Mutations in a minibinder designed against a Streptomyces thioesterase family protein

The starting design is a 63-residue minibinder that lays its first strand alongside a strand of the target, a thioesterase family protein from Streptomyces, and rests two helices against the neighbouring helical surface.

Target sequence: MTEPLPLLRQQVRPEWIDYNGHMSEAFYVLVFGYATDAMMIETGLHAGYRESTGCSLYTVEAHVRYLNDVPEGAHLAVRTRLLGADAKKARFTHEMYVVEDAEAAPAPDAAPVATTELLALHVDQNAGRSAPFPDEIRARLTGLVEDAPAWAGRSIAAVGG

Starting binder sequence: RHYFTFRFEEFFDPELLEAAREFMRENGGADLEELYFEMKRRFPDTDSAFLMYFAYMYMQFRF

Predicted complex (target, then binder):
């Protein structure tokens, strides 16, 4: 019933390129942030929700893998998967791909240039503590949960094993 | 190729928060990328991926 989350699309800007001629690590994180924002919009956790309720997702932990360089001007597509949601938490992943143009999708066997796995907590900033998702947002999140990619959860967090 | 793992409790460094508040007070229309560049300018020795994550979280919650 629930459609997959749409790809977040972004072209690499010249300002993101470091002295080595490829995208600096900060901007992988920026693009992942855009992908998280897109997921939040799709599930009702948008700016208006935050404005009216004081609630949003608060990243508790993130594990980022940088797997390949990204050249200036590259077209990026980021796939987001929800891996789980409970009363107050969501766990999700992003996979970043270089694609041929602004509308291309990654090939089914394409390797991502970077990944992240995140654990986020629903926080009421006015109360200064976690709070349950509203029922309709929780239902939306749980309806989007899909099988984890092979690298999620089984990968050693960035420390040597 | 490398990795990082980030735990959010490190986010509440008072110097980072005060710098972000000061910048955003003076630059209320600034976006995430602009906040990141300011933080990198003020804290050039701090990990840039961490500073981008800090900026992202700051814009969500406006601490």
């Amino acid at each position: 019933m629930t459609e997959p989350l749409p790809l977040l699309r972004q072209q690499v800007r010249p300002e993101w390129i470091d002295y080595n001629g490829h995208m600096s690590e900060a901007f992988y994180v920026l693009v992942f942030g855009y992908a998280t924002d897109a997921m939040m919009i799709e599930t009702g956790l948008h700016a208006g929700y935050r404005e009216s309720t004081g609630c949003s997702l608060y990243t508790v932990e993130a594990h980022v893998r940088y797997l390949n360089d990204v050249p200036e001007g590259a077209h990026l597509a980021v796939r987001t998967r929800l891996l789980g949601a409970d009363a107050k938490k969501a766990r999700f992943t992003h996979e970043m791909y270089v694609v041929e143009d602004a509308e291309a999708a990654p090939a089914p066997d394409a390797a991502p240039v970077a990944t992240t796995e995140l654990l986020a907590l629903h926080v009421d900033q006015n109360a200064g503590r976690s709070a349950p998702f509203p029922d309709e947002i929780r239902a939306r999140l749980t309806g989007l949960v899909e099988d984890a990619p092979a690298w999620a959860g089984r990968s050693i967090a960035a420390v040597g094993g | 190729r490398h990795y990082f793992t980030f735990r959010f409790e490190e986010f509440f460094d008072p110097e980072l928060l005060e710098a972000a508040r000061e910048f955003m007070r003076e630059n209320g229309g600034a976006d995430l990328e602009e906040l990141y560049f300011e933080m990198k300018r003020r804290f050039p020795d701090t990990d840039s991926a961490f500073l981008m994550y800090f900026a992202y979280m700051y814009m969500q919650f406006r601490f």

Binder residues His2, Phe4, Phe6 and Phe8 form backbone hydrogen bonds with target Tyr66, Val64, Ala62 and Val60, respectively. The binder's second and third helices cover target Ala26, Phe27, Val29 and Leu30, and its C-terminal loop lies over target Tyr58. All structures and outcomes here come from computation, and none is a measurement. Each mutant is compared with the parent sequence, meaning the best design up to that point.

1. The first mutant changes arginine 1 to glycine and tyrosine 3 to glutamate, and its affinity in silico improves over the parent sequence. At the N-terminus, Arg1 lies against target Leu67, whereas glycine only grazes target Tyr66. On the strand, Glu3 keeps the tyrosine's contact with target Arg65 and adds a hydrogen bond to target His63. An acid plausibly suits these neighbours, although the mutations are not tested separately. Both are carried forward.

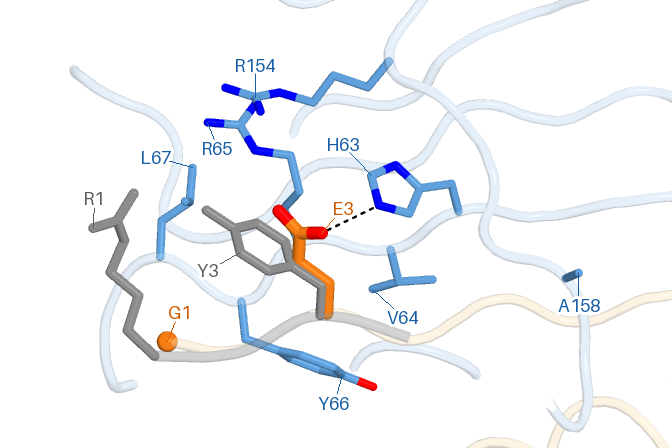
Tyrosine 3 to glutamate and arginine 1 to glycine near target His63, Arg65 and Leu67, with old side chains in gray, new ones in orange and target residues in blue. Dashes in these pictures mark polar contacts in a single prediction; the discussion ignores those that don't recur across predictions.

2. With phenylalanine 8 to tyrosine, tyrosine 56 to tryptophan and glutamine 60 to leucine, predicted affinity falls sharply. In the parent sequence, Phe8 packs against target Tyr58 and Val60, Tyr56 covers target Gly33 and hydrogen-bonds to Asp37, and Gln60 now only brushes the area around target Arg50. The larger rings may crowd their sites, but the mutant cannot be placed reliably enough to tell.

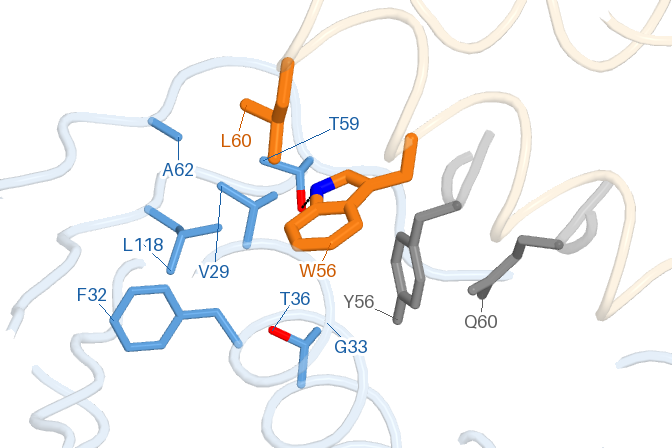
Tyrosine 56 to tryptophan and glutamine 60 to leucine, with target Val29, Gly33 and Thr59.

3. Once glutamate 33 to arginine and methionine 52 to glutamine are introduced, computed affinity drops steeply. No dependable binding arrangement emerges. Glu33, on the second helix, ordinarily forms a salt bridge with target Arg13 and a hydrogen bond with Trp16, so reversing its charge could cause repulsion. Glutamine also brings a polar amide to the hydrophobic patch that Met52 covers, target Ala26, Phe27, Val29 and Leu30.

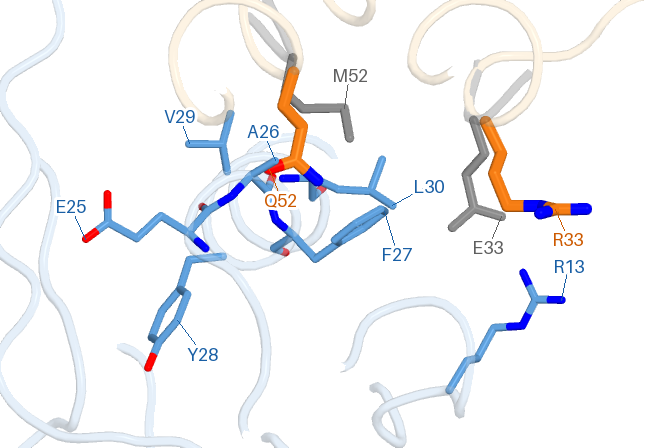
Methionine 52 to glutamine and glutamate 33 to arginine, overlaid on the parent pose near target Arg13, Phe27 and Leu30.

4. The mutant carrying phenylalanine 4 to tryptophan and glutamine 60 to aspartate is predicted to bind much worse. Its position on the target is uncertain. Tryptophan may be too large for the strand site where Phe4 meets target Val64 and Tyr66, and aspartate would put a negative charge near target Asp37.

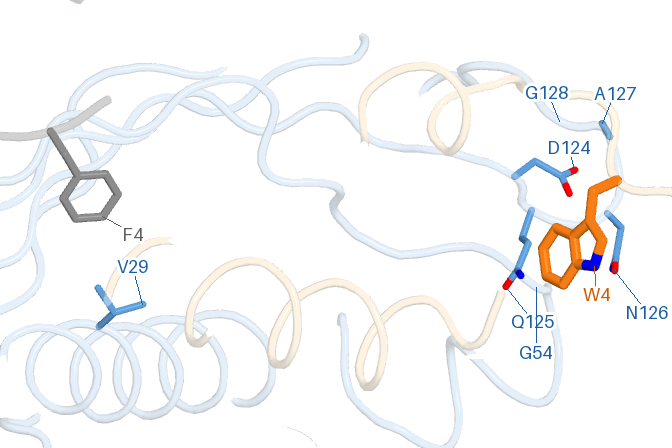
Phenylalanine 4 to tryptophan, overlaid on the parent pose, with target Val29, Gln125 and Asn126.

5. Glutamate 10 to asparagine, glutamate 34 to alanine and phenylalanine 37 to tyrosine together amount to a large predicted setback. Neither glutamate has a lasting target contact, while Phe37, on the second helix, packs against target Phe27. An added hydroxyl might disturb that nonpolar contact, but without a trustworthy pose the cause remains open.

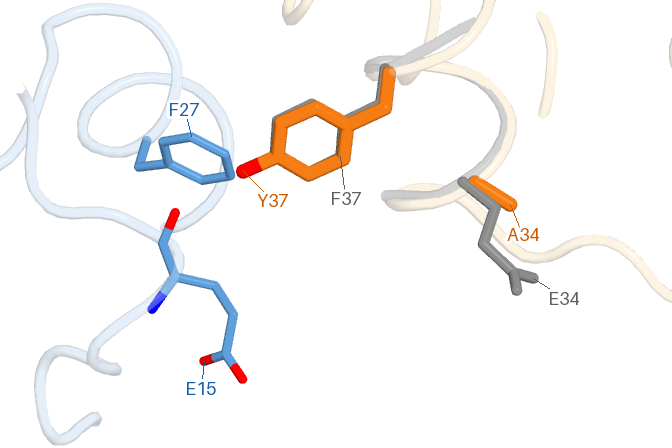
Phenylalanine 37 to tyrosine and glutamate 34 to alanine, overlaid on the parent pose beside target Glu15 and Phe27.

6. Relative to the parent sequence, glutamate 10 to phenylalanine, methionine 52 to phenylalanine and tyrosine 56 to phenylalanine greatly weaken the modelled association. Again, no convincing placement is found. A rigid ring may fit the patch around target Phe27 less well than flexible Met52 does. Position 56 gives up the hydroxyl that bonds to target Asp37, and loop position 10 becomes hydrophobic without an established partner.

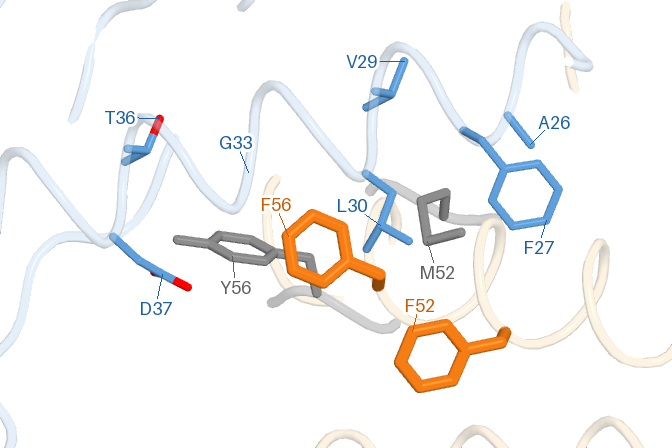
Tyrosine 56 to phenylalanine and methionine 52 to phenylalanine near target Phe27, Leu30, Gly33 and Asp37.

7. For histidine 2 to asparagine with phenylalanine 8 to alanine, affinity in silico declines markedly. The binder shifts, and both positions lose their backbone pairing. Asn2 lacks the histidine's hydrogen bond to target Glu25 and merely skims Lys89 and Ser130, while Ala8 makes no stable contact. Binder Glu3 leaves target His63 and Arg65 for Lys88. The original side chains probably help hold the ends of the strand in place.

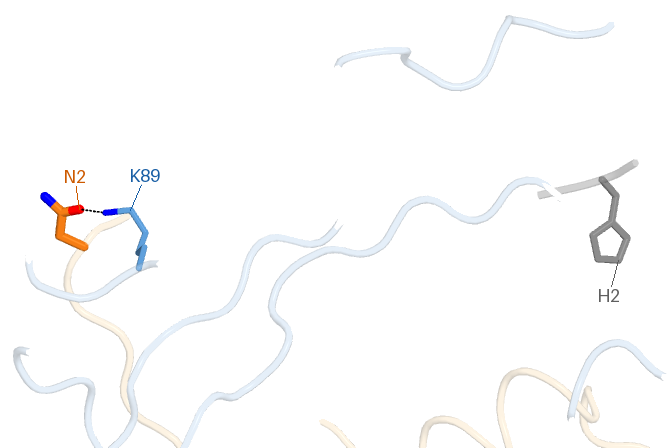
Histidine 2 to asparagine near target Lys89, with the parent binder overlaid on the mutant's pose.

8. With phenylalanine 4 to tyrosine, phenylalanine 6 to asparagine and phenylalanine 61 to tryptophan, expected affinity falls a long way. Positions 4 and 6 lose their packing and their backbone bonds to target Val64 and Ala62, and binder Arg7 loses its salt bridge with target Glu61. In the C-terminal loop, Trp61 still meets target Tyr58 and Gln125. The damage thus seems centred on the strand, whose new polar groups may suit it poorly.

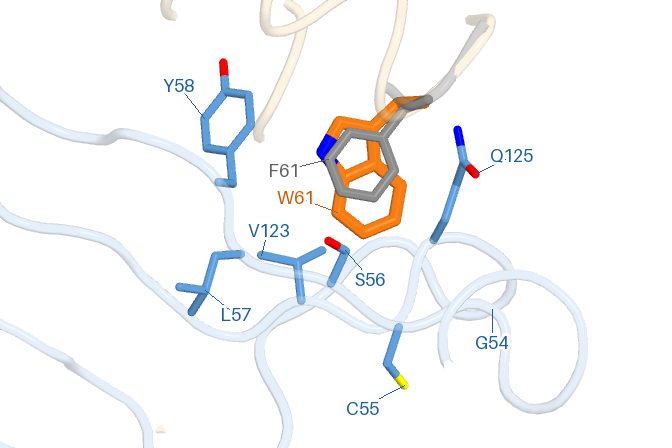
Phenylalanine 61 to tryptophan among target Tyr58, Val123 and Gln125.

9. When tyrosine 53 to isoleucine, tyrosine 56 to leucine and glutamine 60 to lysine are introduced, predicted affinity rises. All three lie on the third helix. Ile53 keeps contact with target Val29 but not Ala62, and Leu56 still covers target Gly33 while giving up the hydrogen bond to Asp37. Lys60 now forms a salt bridge with that aspartate and packs against target Arg50. The charge pair may more than replace the lost bond, though no mutation is isolated. All three enter the parent sequence.

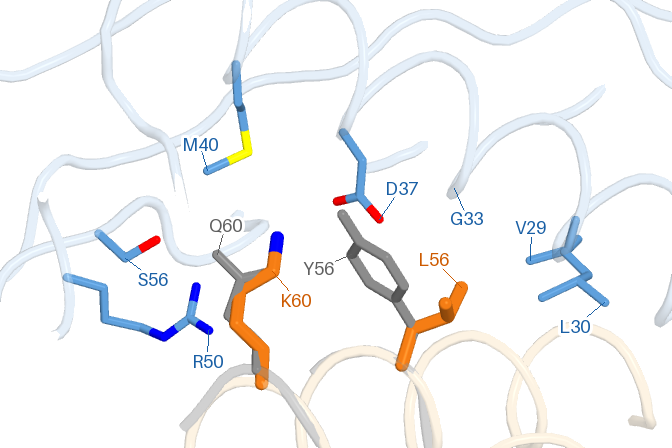
Glutamine 60 to lysine and tyrosine 56 to leucine near target Gly33, Asp37 and Arg50.

10. A mutant combining phenylalanine 4 to methionine, phenylalanine 8 to glutamine and leucine 56 to serine binds far worse in the model. Met4 and Gln8 preserve the backbone pairing, with Met4 packing on target Tyr66 instead of Val64. Ser56 loses contact with target Gly33, and binder Lys60 no longer rests on target Arg50. Reduced hydrophobic cover at positions 8 and 56 is a likely contributor.

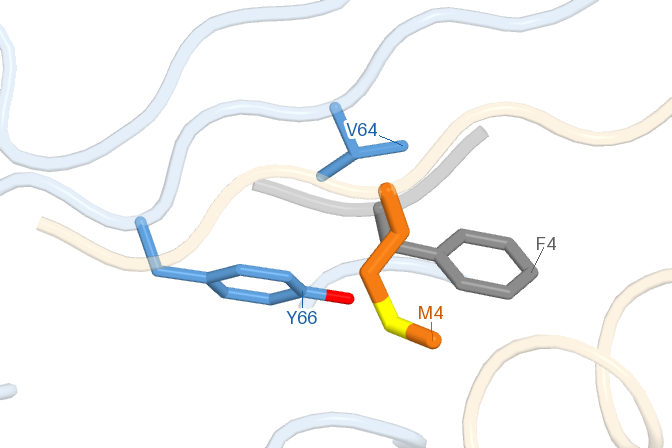
Phenylalanine 4 to methionine beside target Val64 and Tyr66.

11. Isoleucine 53 to alanine with leucine 56 to phenylalanine is a neutral change in the prediction. Ala53 scarcely reaches target Val29, whereas Phe56 extends beyond target Gly33 to Leu30, Tyr34 and Asp37. The gain may offset the loss, and it shows that phenylalanine can be accommodated at position 56 in this setting. The parent sequence is retained.

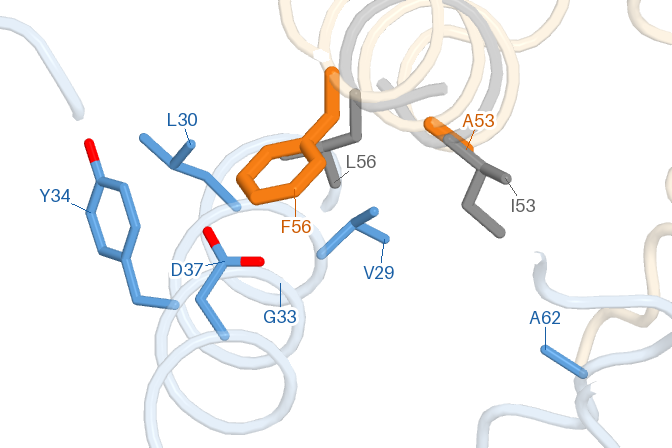
Leucine 56 to phenylalanine and isoleucine 53 to alanine near target Val29, Leu30, Gly33 and Tyr34.

12. Compared with the parent sequence, glutamate 3 to lysine and arginine 7 to tyrosine weaken the computed association. Lys3 loses the hydrogen bond to target His63 and sets a positive charge beside Arg65. Tyr7 touches target Glu61 but cannot reproduce the salt bridge. Binder Thr5 picks up a bond to target His63, apparently too little to offset the poorer charge matching along the strand.

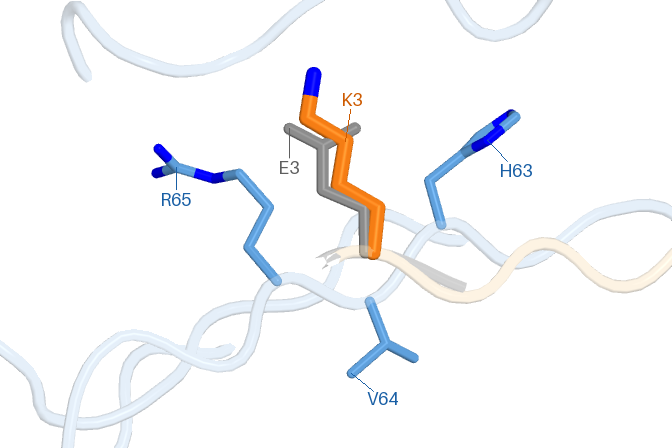
Glutamate 3 to lysine beside target His63, Val64 and Arg65.

13. With phenylalanine 8 to leucine and phenylalanine 61 to asparagine, affinity in silico improves. Leu8 preserves both the backbone bond and the packing at target Val60. Asn61 stays against target Tyr58 and trades the ring's wider contacts for a hydrogen bond to target Ser56. Binder Leu56 also gains contact with target Val29 and Leu30, and Lys60 with target Met40, suggesting that the third helix settles more closely. Both mutations are kept, their separate contributions unknown.

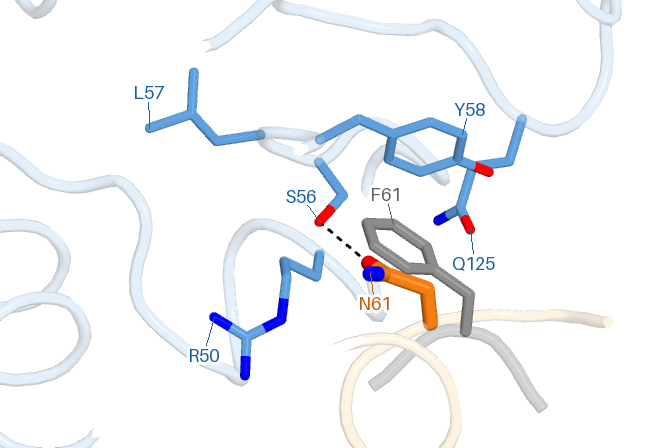
Phenylalanine 61 to asparagine near target Ser56, Tyr58 and Gln125.

14. With phenylalanine 4 to isoleucine, leucine 32 to threonine and isoleucine 53 to methionine, predicted affinity stays about where it is. Ile4 keeps its backbone bond to target Val64 but packs on Tyr66. On the helices, Thr32 and Met53 retain their predecessors' contacts with target Leu30 and Val29, respectively. These sites appear to allow some variation in shape, and the parent sequence stands.

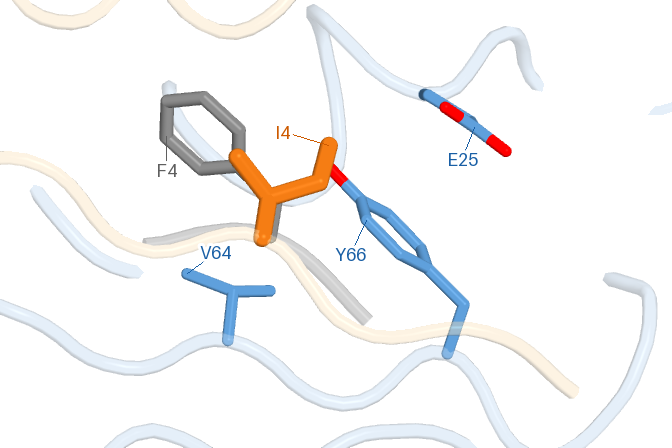
Phenylalanine 4 to isoleucine near target Glu25, Val64 and Tyr66.

15. After phenylalanine 4 to isoleucine, phenylalanine 6 to isoleucine and methionine 57 to glutamate are introduced, modelled affinity falls. Both isoleucines maintain the strand pairing, but position 6 no longer packs against target Thr59. On the third helix, Glu57 exchanges the methionine's contact with target Tyr58 for hydrogen bonds to Thr59. These may not repay the lost packing and the cost of drawing a charge out of water.

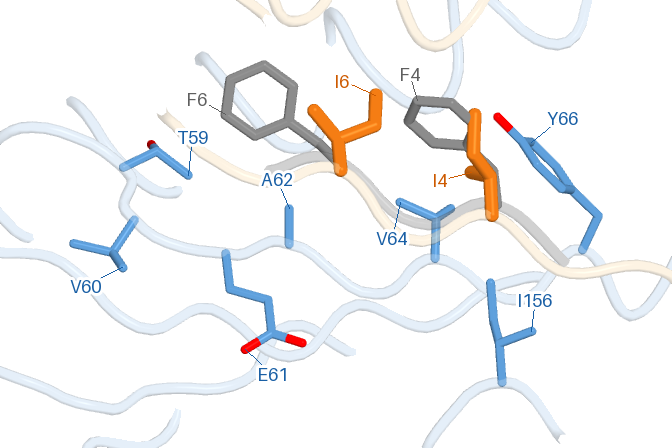
Phenylalanine 4 to isoleucine and phenylalanine 6 to isoleucine along target Thr59, Ala62, Val64 and Tyr66.

16. The mutant with phenylalanine 4 to isoleucine, aspartate 47 to serine and methionine 57 to glutamate is expected to bind much worse. Ile4 stays paired with target Val64, and Glu57 again leaves target Tyr58 for Thr59. Binder Lys60 loses its salt bridge with target Asp37, perhaps diverted by the nearby glutamate. Loop position 47 has no steady target contact before or after, so the contacts do not reveal its part in the decline.

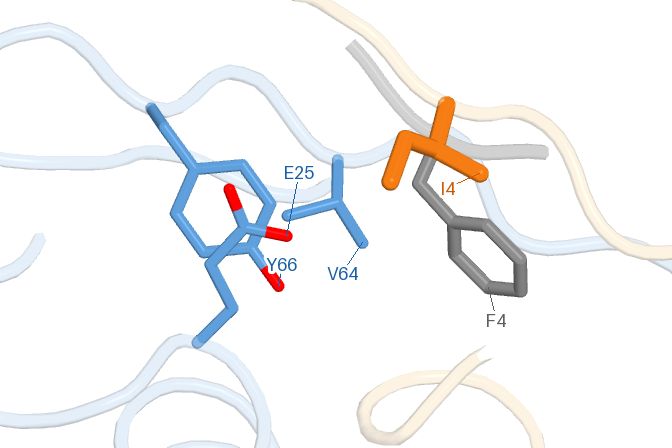
Phenylalanine 4 to isoleucine with target Glu25, Val64 and Tyr66.

The best design overall is mutant 13, which accumulates Gly1, Glu3, Leu8, Ile53, Leu56, Lys60 and Asn61. It has a confidently modelled interface and is predicted to bind far better than the starting design.

Final binder sequence: GHEFTFRLEEFFDPELLEAAREFMRENGGADLEELYFEMKRRFPDTDSAFLMIFALMYMKNRF

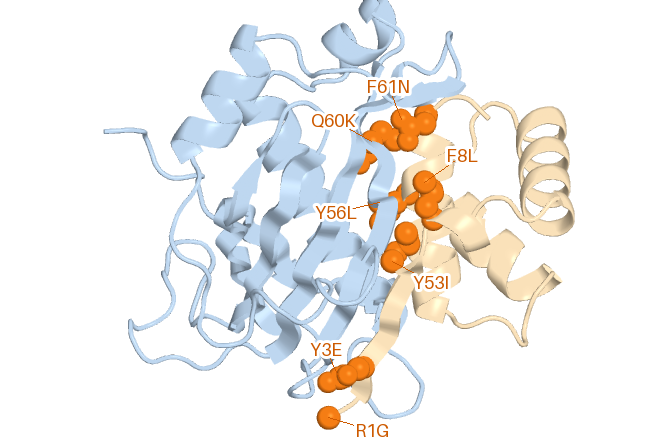
The final complex, with the target in pale blue, the binder in pale orange and side chains that differ from the start as orange spheres.

The predictions favor a binder strand paired with target Val60 through Tyr66, with nonpolar side chains at binder positions 4, 6 and 8. Phenylalanine serves at 4 and 6, isoleucine is tolerated at 4, and leucine suits 8. The strand's polar residues complement their partners: His2 meets target Glu25, Glu3 meets target His63 and Arg65, and Arg7 meets target Glu61.

On the helices, the predictions favor hydrophobic cover of target Ala26 through Gly33 by binder Leu32, Tyr36, Phe37, Met52, Ile53 and Leu56, with Glu33 bonded to target Trp16. Further along, they favor Met57 against target Tyr58, a lysine at 60 for target Asp37, and a small hydrogen-bonding residue at 61 for target Ser56. They disfavor designs with polar replacements at 4, 6, 8 or 52, serine at 56, an acid at 57 or 60, tryptophan at 4 or 56, or reversed charges at 3 or 33. Because every mutant combines mutations, these preferences for individual positions remain inferences.